# Fitting an antibody to an archaeal NFYB/HAP3 subunit

A lone histidine supplies the only aromatic ring in this target, an archaeal transcription factor subunit of the NFYB/HAP3 family. It sits on a helical surface that mixes leucines with charged side chains, facing an antibody Fv. Every structure and binding outcome here comes from computational prediction rather than measurement.

Target sequence: MAEIPIAAADRIIRNVTGLRVGVDAAAALVEVLEKKGSQLSIEAGKLSKHARRKTVKADDIKLAAERLGM

Starting antibody: VH: QVQLVQSGAEVKKTGSSVKVSCKASGYNFIYTFIHWVRQAPGQALEWMGHFIIVSSQTKYNDKFKGRVTLTVDRSMSTAYMELSSLRSEDTAMYYCKTEISLGAYWGQGTMVTVSS VL: DIVMTQSPDSLAVSLGERATINCKSSQSLLDSGLGINELTWYQQKPGQPPKLLIYWASKRASGVPDRFSGSGSGTDFTLTISSLQAEDVAVYYCQNGELFEETFGQGTKVEIK

Predicted structure:
Amino acid sequence: MAEIPIAAADRIIRNVTGLRVGVDAAAALVEVLEKKGSQLSIEAGKLSKHARRKTVKADDIKLAAERLGM
Amino acid sequence: QVQLVQSGAEVKKTGSSVKVSCKASGYNFIYTFIHWVRQAPGQALEWMGHFIIVSSQTKYNDKFKGRVTLTVDRSMSTAYMELSSLRSEDTAMYYCKTEISLGAYWGQGTMVTVSS
Amino acid sequence: DIVMTQSPDSLAVSLGERATINCKSSQSLLDSGLGINELTWYQQKPGQPPKLLIYWASKRASGVPDRFSGSGSGTDFTLTISSLQAEDVAVYYCQNGELFEETFGQGTKVEIK
């Protein structure tokens, strides 16, 4: 089950490109975004646990993004 | 462009300490690590430790038994490595490095020579 | 601690021939959640800092010639120079890129035969 609404991805494409959104384009974007979000969350969780925290902070996500080239 | 510029060569006596600086520019310093790596003449690279800038967390190579202290001045985008109780075997080139956008960037190196 | 062991310690290769360097880690470097092997290769020429060649075991860093390739997974990794050039004379290091266990191999010196 997708966690990101397809309508949200549709709006991102339209707002950025000004183009019509193809029938499967928003769903494809959701798939890519959720894969990247999962990867970021895995890495950020390692950073949180290293700091002996039980909460993932915004800084963990930002550091994870840099480390994974995102 | 990413740049790491280290402080100049040092000549030190055994038993003293040295503090090498590494000034970063051309990127967002906060969301990176600074690693310190040394290399004795003709020898392999040796990882000394790292400093995670945003959290101020450090990890040290246990080989140095607490003789290494890593610090950072965020306002100056500068990392420091201090090595205490110097011995002749600490004679080496000392490097800082960082990793950004899947690249690795190294400082030019700081030669530290330790003599009695 | 993760120990990185390279072989050979040195090798001599004729110009245009293949050079192969092996690196073995004492523990797996595969992050199964990310699908990434956290193994890095560096090239170091005399008087210079190391230069990144390969990250994540097999990905060439920007500006690195196609003759450099990395392969392997888990504990066994290989750096290959498919056609050795004069400028490839250097010492090559593998490094564990794991977040909290960052160690180097002992280095492999590559020379022209």

Antibody residues are marked HC (heavy chain) or LC (light chain) and numbered sequentially along each chain; unmarked residues belong to the target. Each mutant is compared with the parent sequence, the best design up to that point.

## Mutant 1

Problem: Is changing HC tyrosine 31 to phenylalanine and HC phenylalanine 33 to asparagine deleterious to binding?

Solution: Yes, it is predicted to be severely deleterious. In the parent's CDR-H1, HC Tyr31 hydrogen-bonds to Asp59 and lies against Lys62 and Leu63, while HC Phe33 meets Leu63 and Arg67. The mutations remove a hydroxyl and a ring, but their effects cannot be separated, and the mutant has no reliable modelled position.

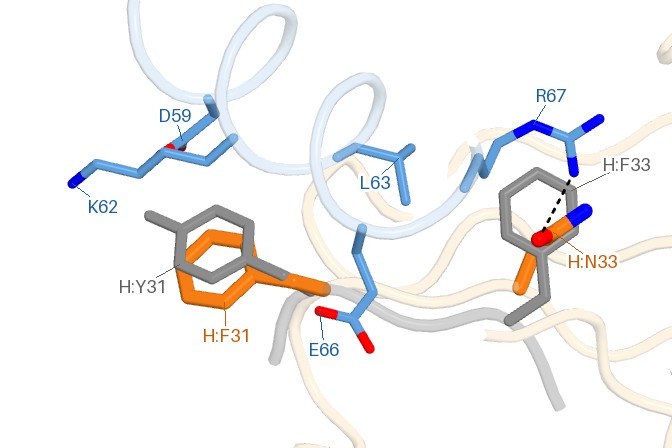
HC tyrosine 31 to phenylalanine and HC phenylalanine 33 to asparagine, with old side chains gray, new ones orange, and target Asp59, Lys62, Leu63 and Arg67 blue. In every panel, a dashed line is a polar contact in that particular model; only those that persist from model to model count as bonds in the text.

## Mutant 2

Problem: Is the antibody a worse binder after changing only HC phenylalanine 33 to asparagine?

Solution: Yes, it is predicted to bind far worse. The new contacts are uncertain, but small, polar asparagine probably cannot replace a ring that covers Leu63 and Arg67.

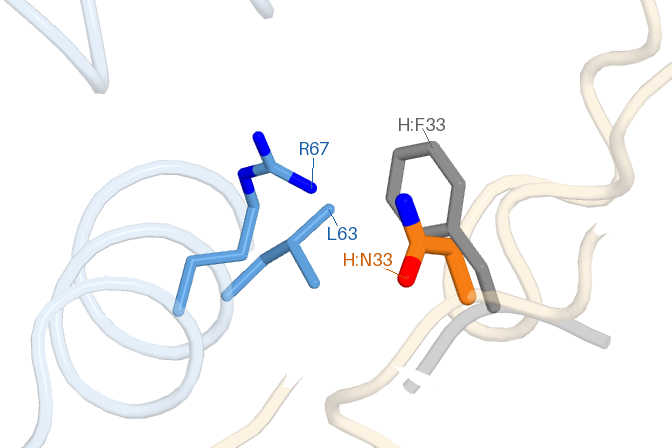
HC phenylalanine 33 to asparagine, beside Leu63 and Arg67.

## Mutant 3

Problem: Summarise the binding consequence of HC phenylalanine 33 to histidine with LC aspartate 31 to glycine.

Solution: Predicted binding is greatly reduced. Histidine is more polar than the ring that met Leu63, and glycine cannot keep the salt bridge from CDR-L1 to Lys46. Either could matter, and no dependable structure distinguishes them.

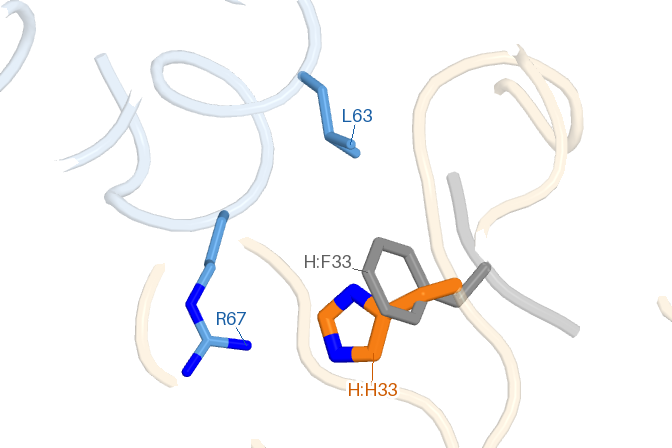
HC phenylalanine 33 to histidine, beside Leu63 and Arg67.

## Mutant 4

Problem: If we change HC tyrosine 31 to tryptophan and LC phenylalanine 100 to proline, do we lose affinity?

Solution: Yes, predicted affinity falls. Tryptophan may not reproduce the hydrogen bond to Asp59, while proline removes the ring resting on His50 and may reshape CDR-L3. The mutant's placement is too uncertain to confirm either idea.

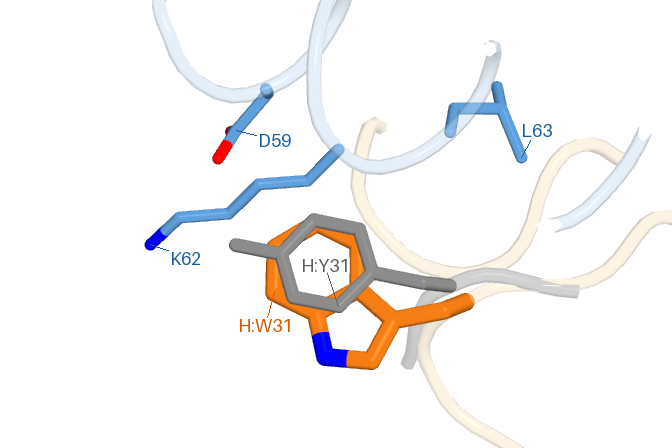
HC tyrosine 31 to tryptophan, near Asp59, Lys62 and Leu63.

## Mutant 5

Problem: Does HC phenylalanine 33 to leucine weaken or strengthen the association?

Solution: It is predicted to do neither, so the parent sequence stays. Leucine keeps the contacts with Leu63 and Arg67, suggesting that hydrophobicity matters more here than aromaticity. Among the shifts elsewhere, HC Lys59 reaches His50 and HC Leu102 leaves Gly69.

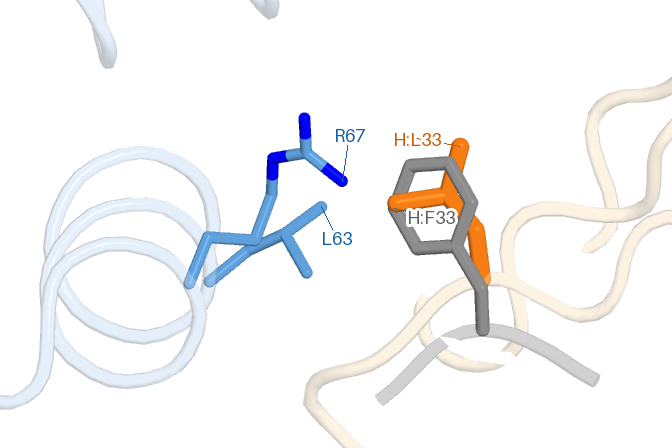
HC phenylalanine 33 to leucine, beside Leu63 and Arg67.

## Mutant 6

Problem: Would HC phenylalanine 33 to tryptophan with LC leucine 34 to isoleucine compromise the antibody's hold?

Solution: Yes, the hold is expected to loosen. In the parent, LC Leu34 of CDR-L1 nestles against Gln39, Ile42 and Leu68. Altered branching there, or a larger ring beside Leu63, could spoil the fit, though the new contacts are unresolved.

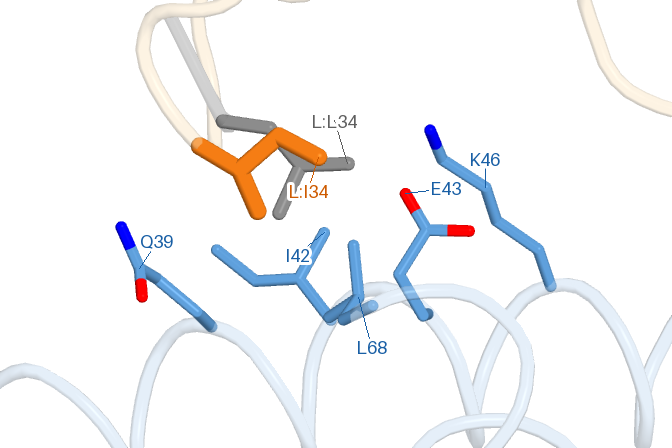
LC leucine 34 to isoleucine, near Gln39, Ile42 and Leu68.

## Mutant 7

Problem: Is HC tyrosine 31 to valine deleterious to binding?

Solution: Yes, the prediction is that it is deleterious. No trustworthy complex emerges, but valine's side chain cannot hydrogen-bond to Asp59 and is probably too short to cover Lys62 and Leu63 as tyrosine does.

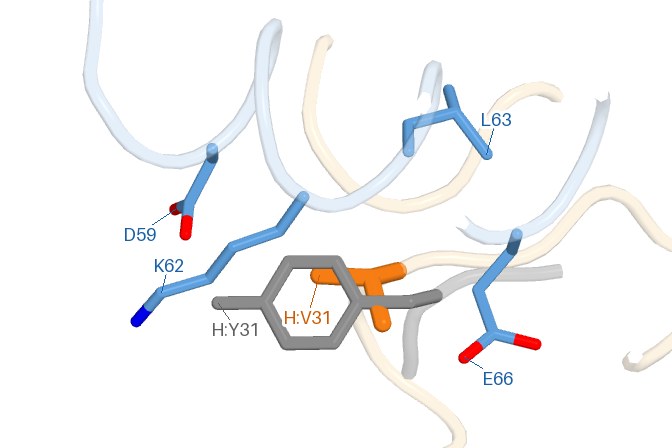
HC tyrosine 31 to valine, near Asp59, Lys62 and Leu63.

## Mutant 8

Problem: Is the antibody a worse binder after HC tyrosine 31 to arginine and LC aspartate 31 to glycine?

Solution: Yes, it is predicted to bind worse. Arginine might pair with Asp59, but would also bring positive charge near Lys62, and glycine gives up the Lys46 salt bridge. With the geometry uncertain, neither mutation can be singled out.

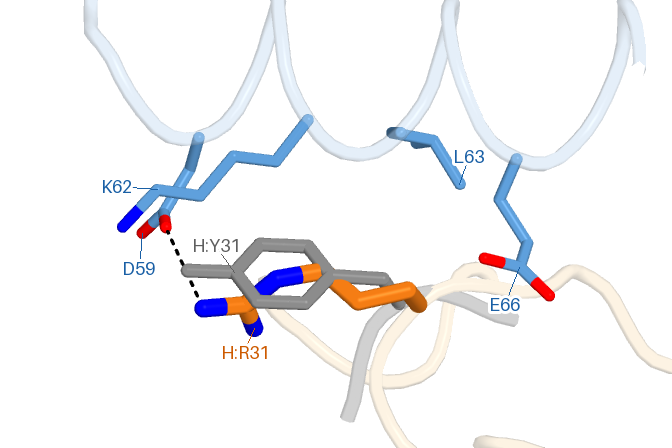
HC tyrosine 31 to arginine, near Asp59, Lys62, Leu63 and Glu66.

## Mutant 9

Problem: Summarise the binding consequence of HC phenylalanine 33 to tyrosine with HC serine 101 to glycine.

Solution: Predicted binding is reduced, with no clear bound arrangement. Tyrosine adds a hydroxyl near hydrophobic Leu63. Glycine may loosen CDR-H3, where the HC Ser101 backbone hydrogen-bonds to Glu66. Either could contribute.

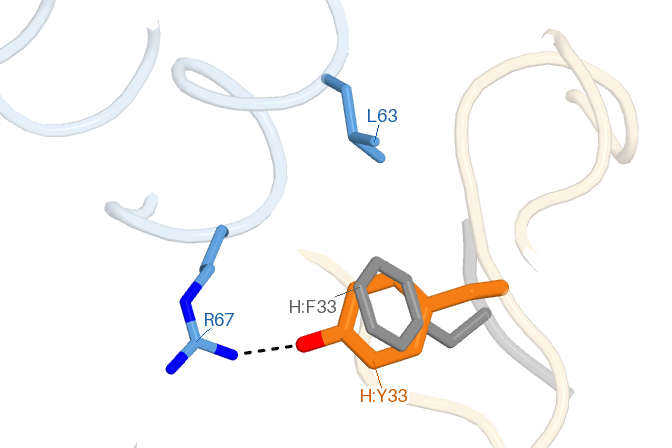
HC phenylalanine 33 to tyrosine, beside Leu63 and Arg67.

## Mutant 10

Problem: If we change HC glutamine 57 to leucine and HC isoleucine 100 to valine, do we lose affinity?

Solution: No, we gain predicted affinity, and both mutations enter the parent sequence. In CDR-H2, HC Leu57 gives up glutamine's hydrogen bond to the His50 backbone but still rests on His50 and Ala51. HC Val100, like isoleucine, only grazes Glu66. Elsewhere, a close approach of like charges between LC Asp31 and Glu43 disappears. A nonpolar cover may suit His50 and Ala51, but neither mutation is tested alone.

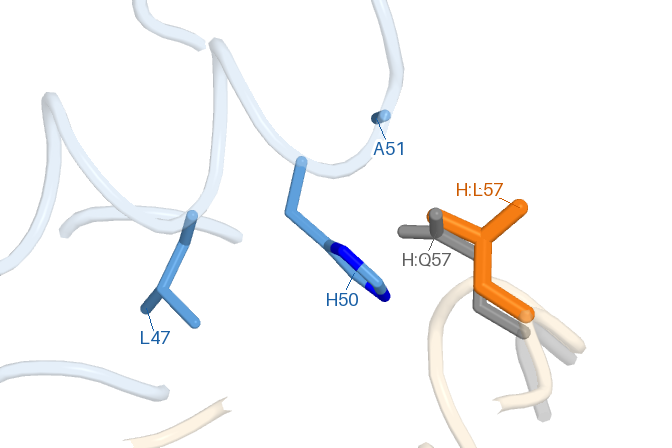
HC glutamine 57 to leucine, near Leu47, His50 and Ala51.

## Mutant 11

Problem: Does HC leucine 102 to methionine with LC glutamate 38 to aspartate weaken or strengthen the association?

Solution: It weakens the modelled association. Methionine keeps the CDR-H3 contacts with Leu68 and Gly69, and the shorter aspartate withdraws from like-charged Glu43. These contacts do not explain the loss.

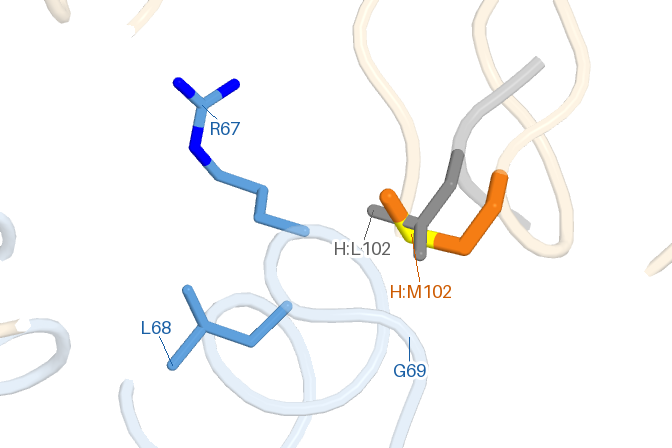
HC leucine 102 to methionine, near Arg67, Leu68 and Gly69.

## Mutant 12

Problem: Would HC leucine 102 to phenylalanine compromise the antibody's hold?

Solution: Yes, the predicted hold is much weaker. The ring touches Leu68 and Gly69 just as leucine does, so the contacts alone give no reason. Leucine's smaller, branched shape may fit better.

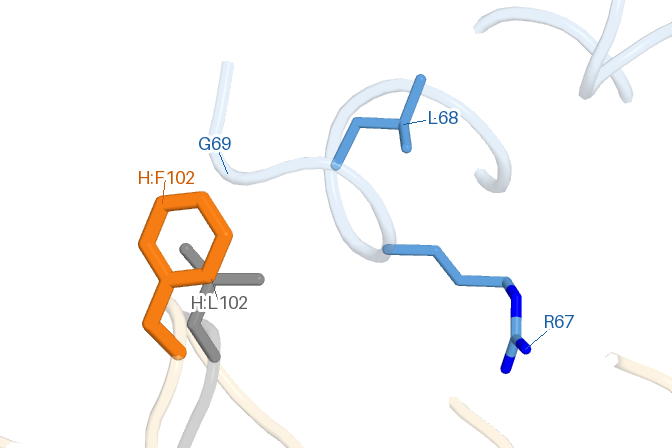
HC leucine 102 to phenylalanine, near Arg67, Leu68 and Gly69.

## Mutant 13

Problem: Is HC serine 101 to asparagine deleterious to binding?

Solution: No, it is computed to be about neutral, and is not carried forward. The hydrogen bond to Glu66 persists, probably because it comes from the antibody's backbone, which both residues share.

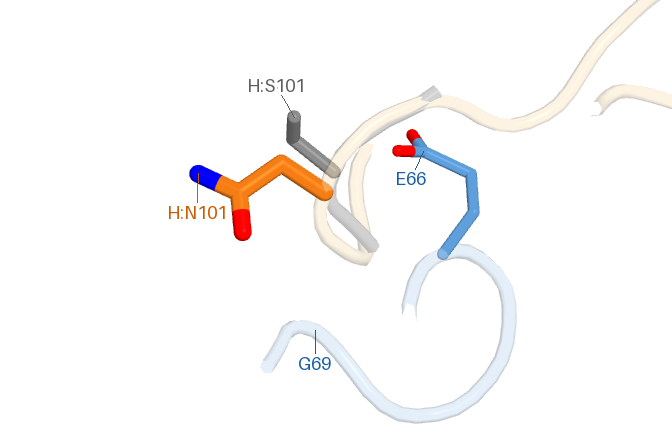
HC serine 101 to asparagine, near Glu66 and Gly69.

## Mutant 14

Problem: Is the antibody a worse binder after HC valine 100 to tyrosine and HC leucine 102 to proline?

Solution: Yes, it is predicted to bind far worse, and cannot be placed reliably. Tyrosine adds bulk where valine skims Glu66, while proline constrains the backbone and replaces the leucine lying on Leu68 and Gly69. Either might distort CDR-H3.

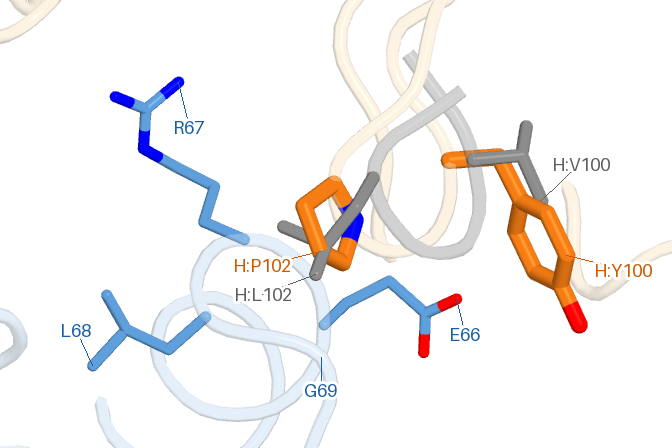
HC valine 100 to tyrosine and HC leucine 102 to proline, near Glu66, Arg67, Leu68 and Gly69.

## Mutant 15

Problem: Summarise the binding consequence of HC serine 55 to tyrosine.

Solution: Predicted binding is enhanced, and the mutation joins the parent sequence. Serine at this CDR-H2 position makes no lasting target contact. Tyrosine reaches Leu47, Ala51 and Leu63 and hydrogen-bonds to Asp60. The gain plausibly comes from matching a ring to a hydrophobic patch and a hydroxyl to the neighbouring carboxylate.

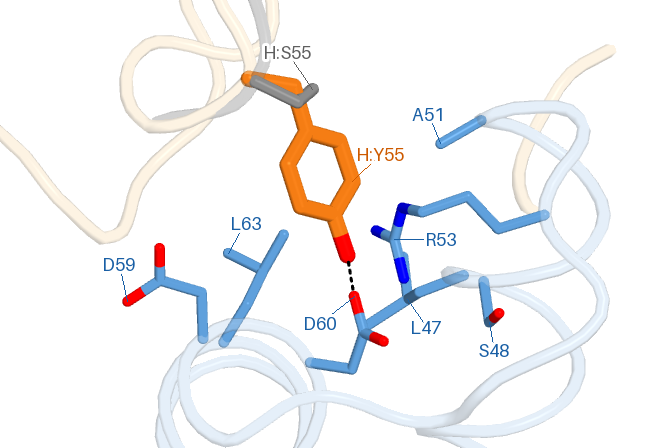
HC serine 55 to tyrosine, near Leu47, Ala51, Asp60 and Leu63.

## Mutant 16

Problem: If we change HC glutamate 99 to threonine and HC serine 101 to asparagine, do we lose affinity?

Solution: No, predicted affinity is roughly kept, and the parent sequence stays. Threonine, like glutamate, only brushes Glu66, and HC Asn101 preserves the backbone hydrogen bond to it. LC Phe100 gains a contact with Leu47, without evident benefit.

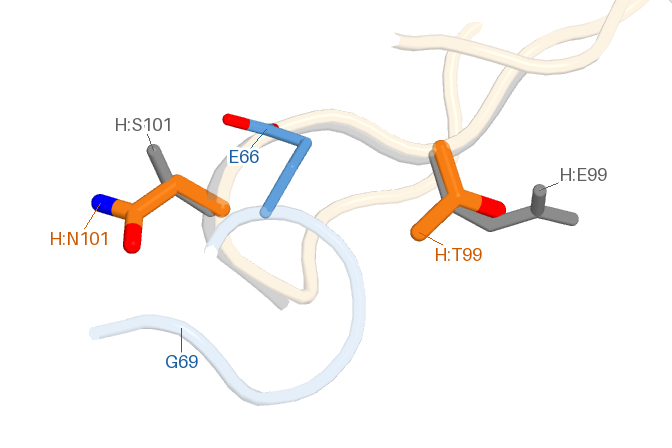
HC glutamate 99 to threonine and HC serine 101 to asparagine, near Glu66 and Gly69.

## What the target wants

The best design is Mutant 15, carrying HC Tyr55, HC Leu57 and HC Val100. It is predicted to bind far better than the starting antibody, with moderate confidence in the modelled interface.

Final antibody: VH: QVQLVQSGAEVKKTGSSVKVSCKASGYNFIYTFIHWVRQAPGQALEWMGHFIIVYSLTKYNDKFKGRVTLTVDRSMSTAYMELSSLRSEDTAMYYCKTEVSLGAYWGQGTMVTVSS VL: DIVMTQSPDSLAVSLGERATINCKSSQSLLDSGLGINELTWYQQKPGQPPKLLIYWASKRASGVPDRFSGSGSGTDFTLTISSLQAEDVAVYYCQNGELFEETFGQGTKVEIK

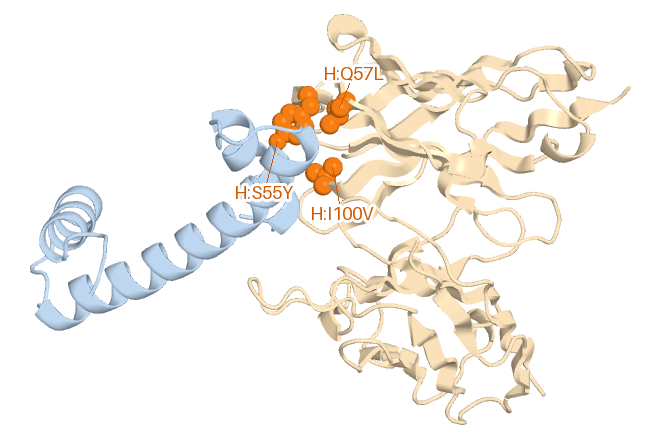
The final complex, with the target pale blue, the antibody pale orange and side chains that differ from the start as orange spheres.

The predictions favor hydrophobic contact edged with hydrogen bonds. Tyrosines at HC 31 and HC 55 supply both, touching Leu63 while bonding to Asp59 and Asp60 respectively. HC 33 takes phenylalanine or leucine against Leu63 and Arg67, and HC 102 prefers leucine against Leu68. HC Leu57, over His50 and Ala51, is favored together with HC Val100. HC 101 binds Glu66 through its backbone and accepts serine or asparagine.

The best design also keeps LC Asp31 paired with Lys46, and nonpolar contacts from LC Leu34, LC Trp56, LC Leu99 and LC Phe100, though no mutant isolates their contributions.

The predictions disfavor asparagine at HC 33, valine at HC 31 and phenylalanine at HC 102. Larger or more polar rings at HC 33, prolines in the contacting loops and loss of the Lys46 salt bridge also look best avoided, although that evidence comes only from paired mutations.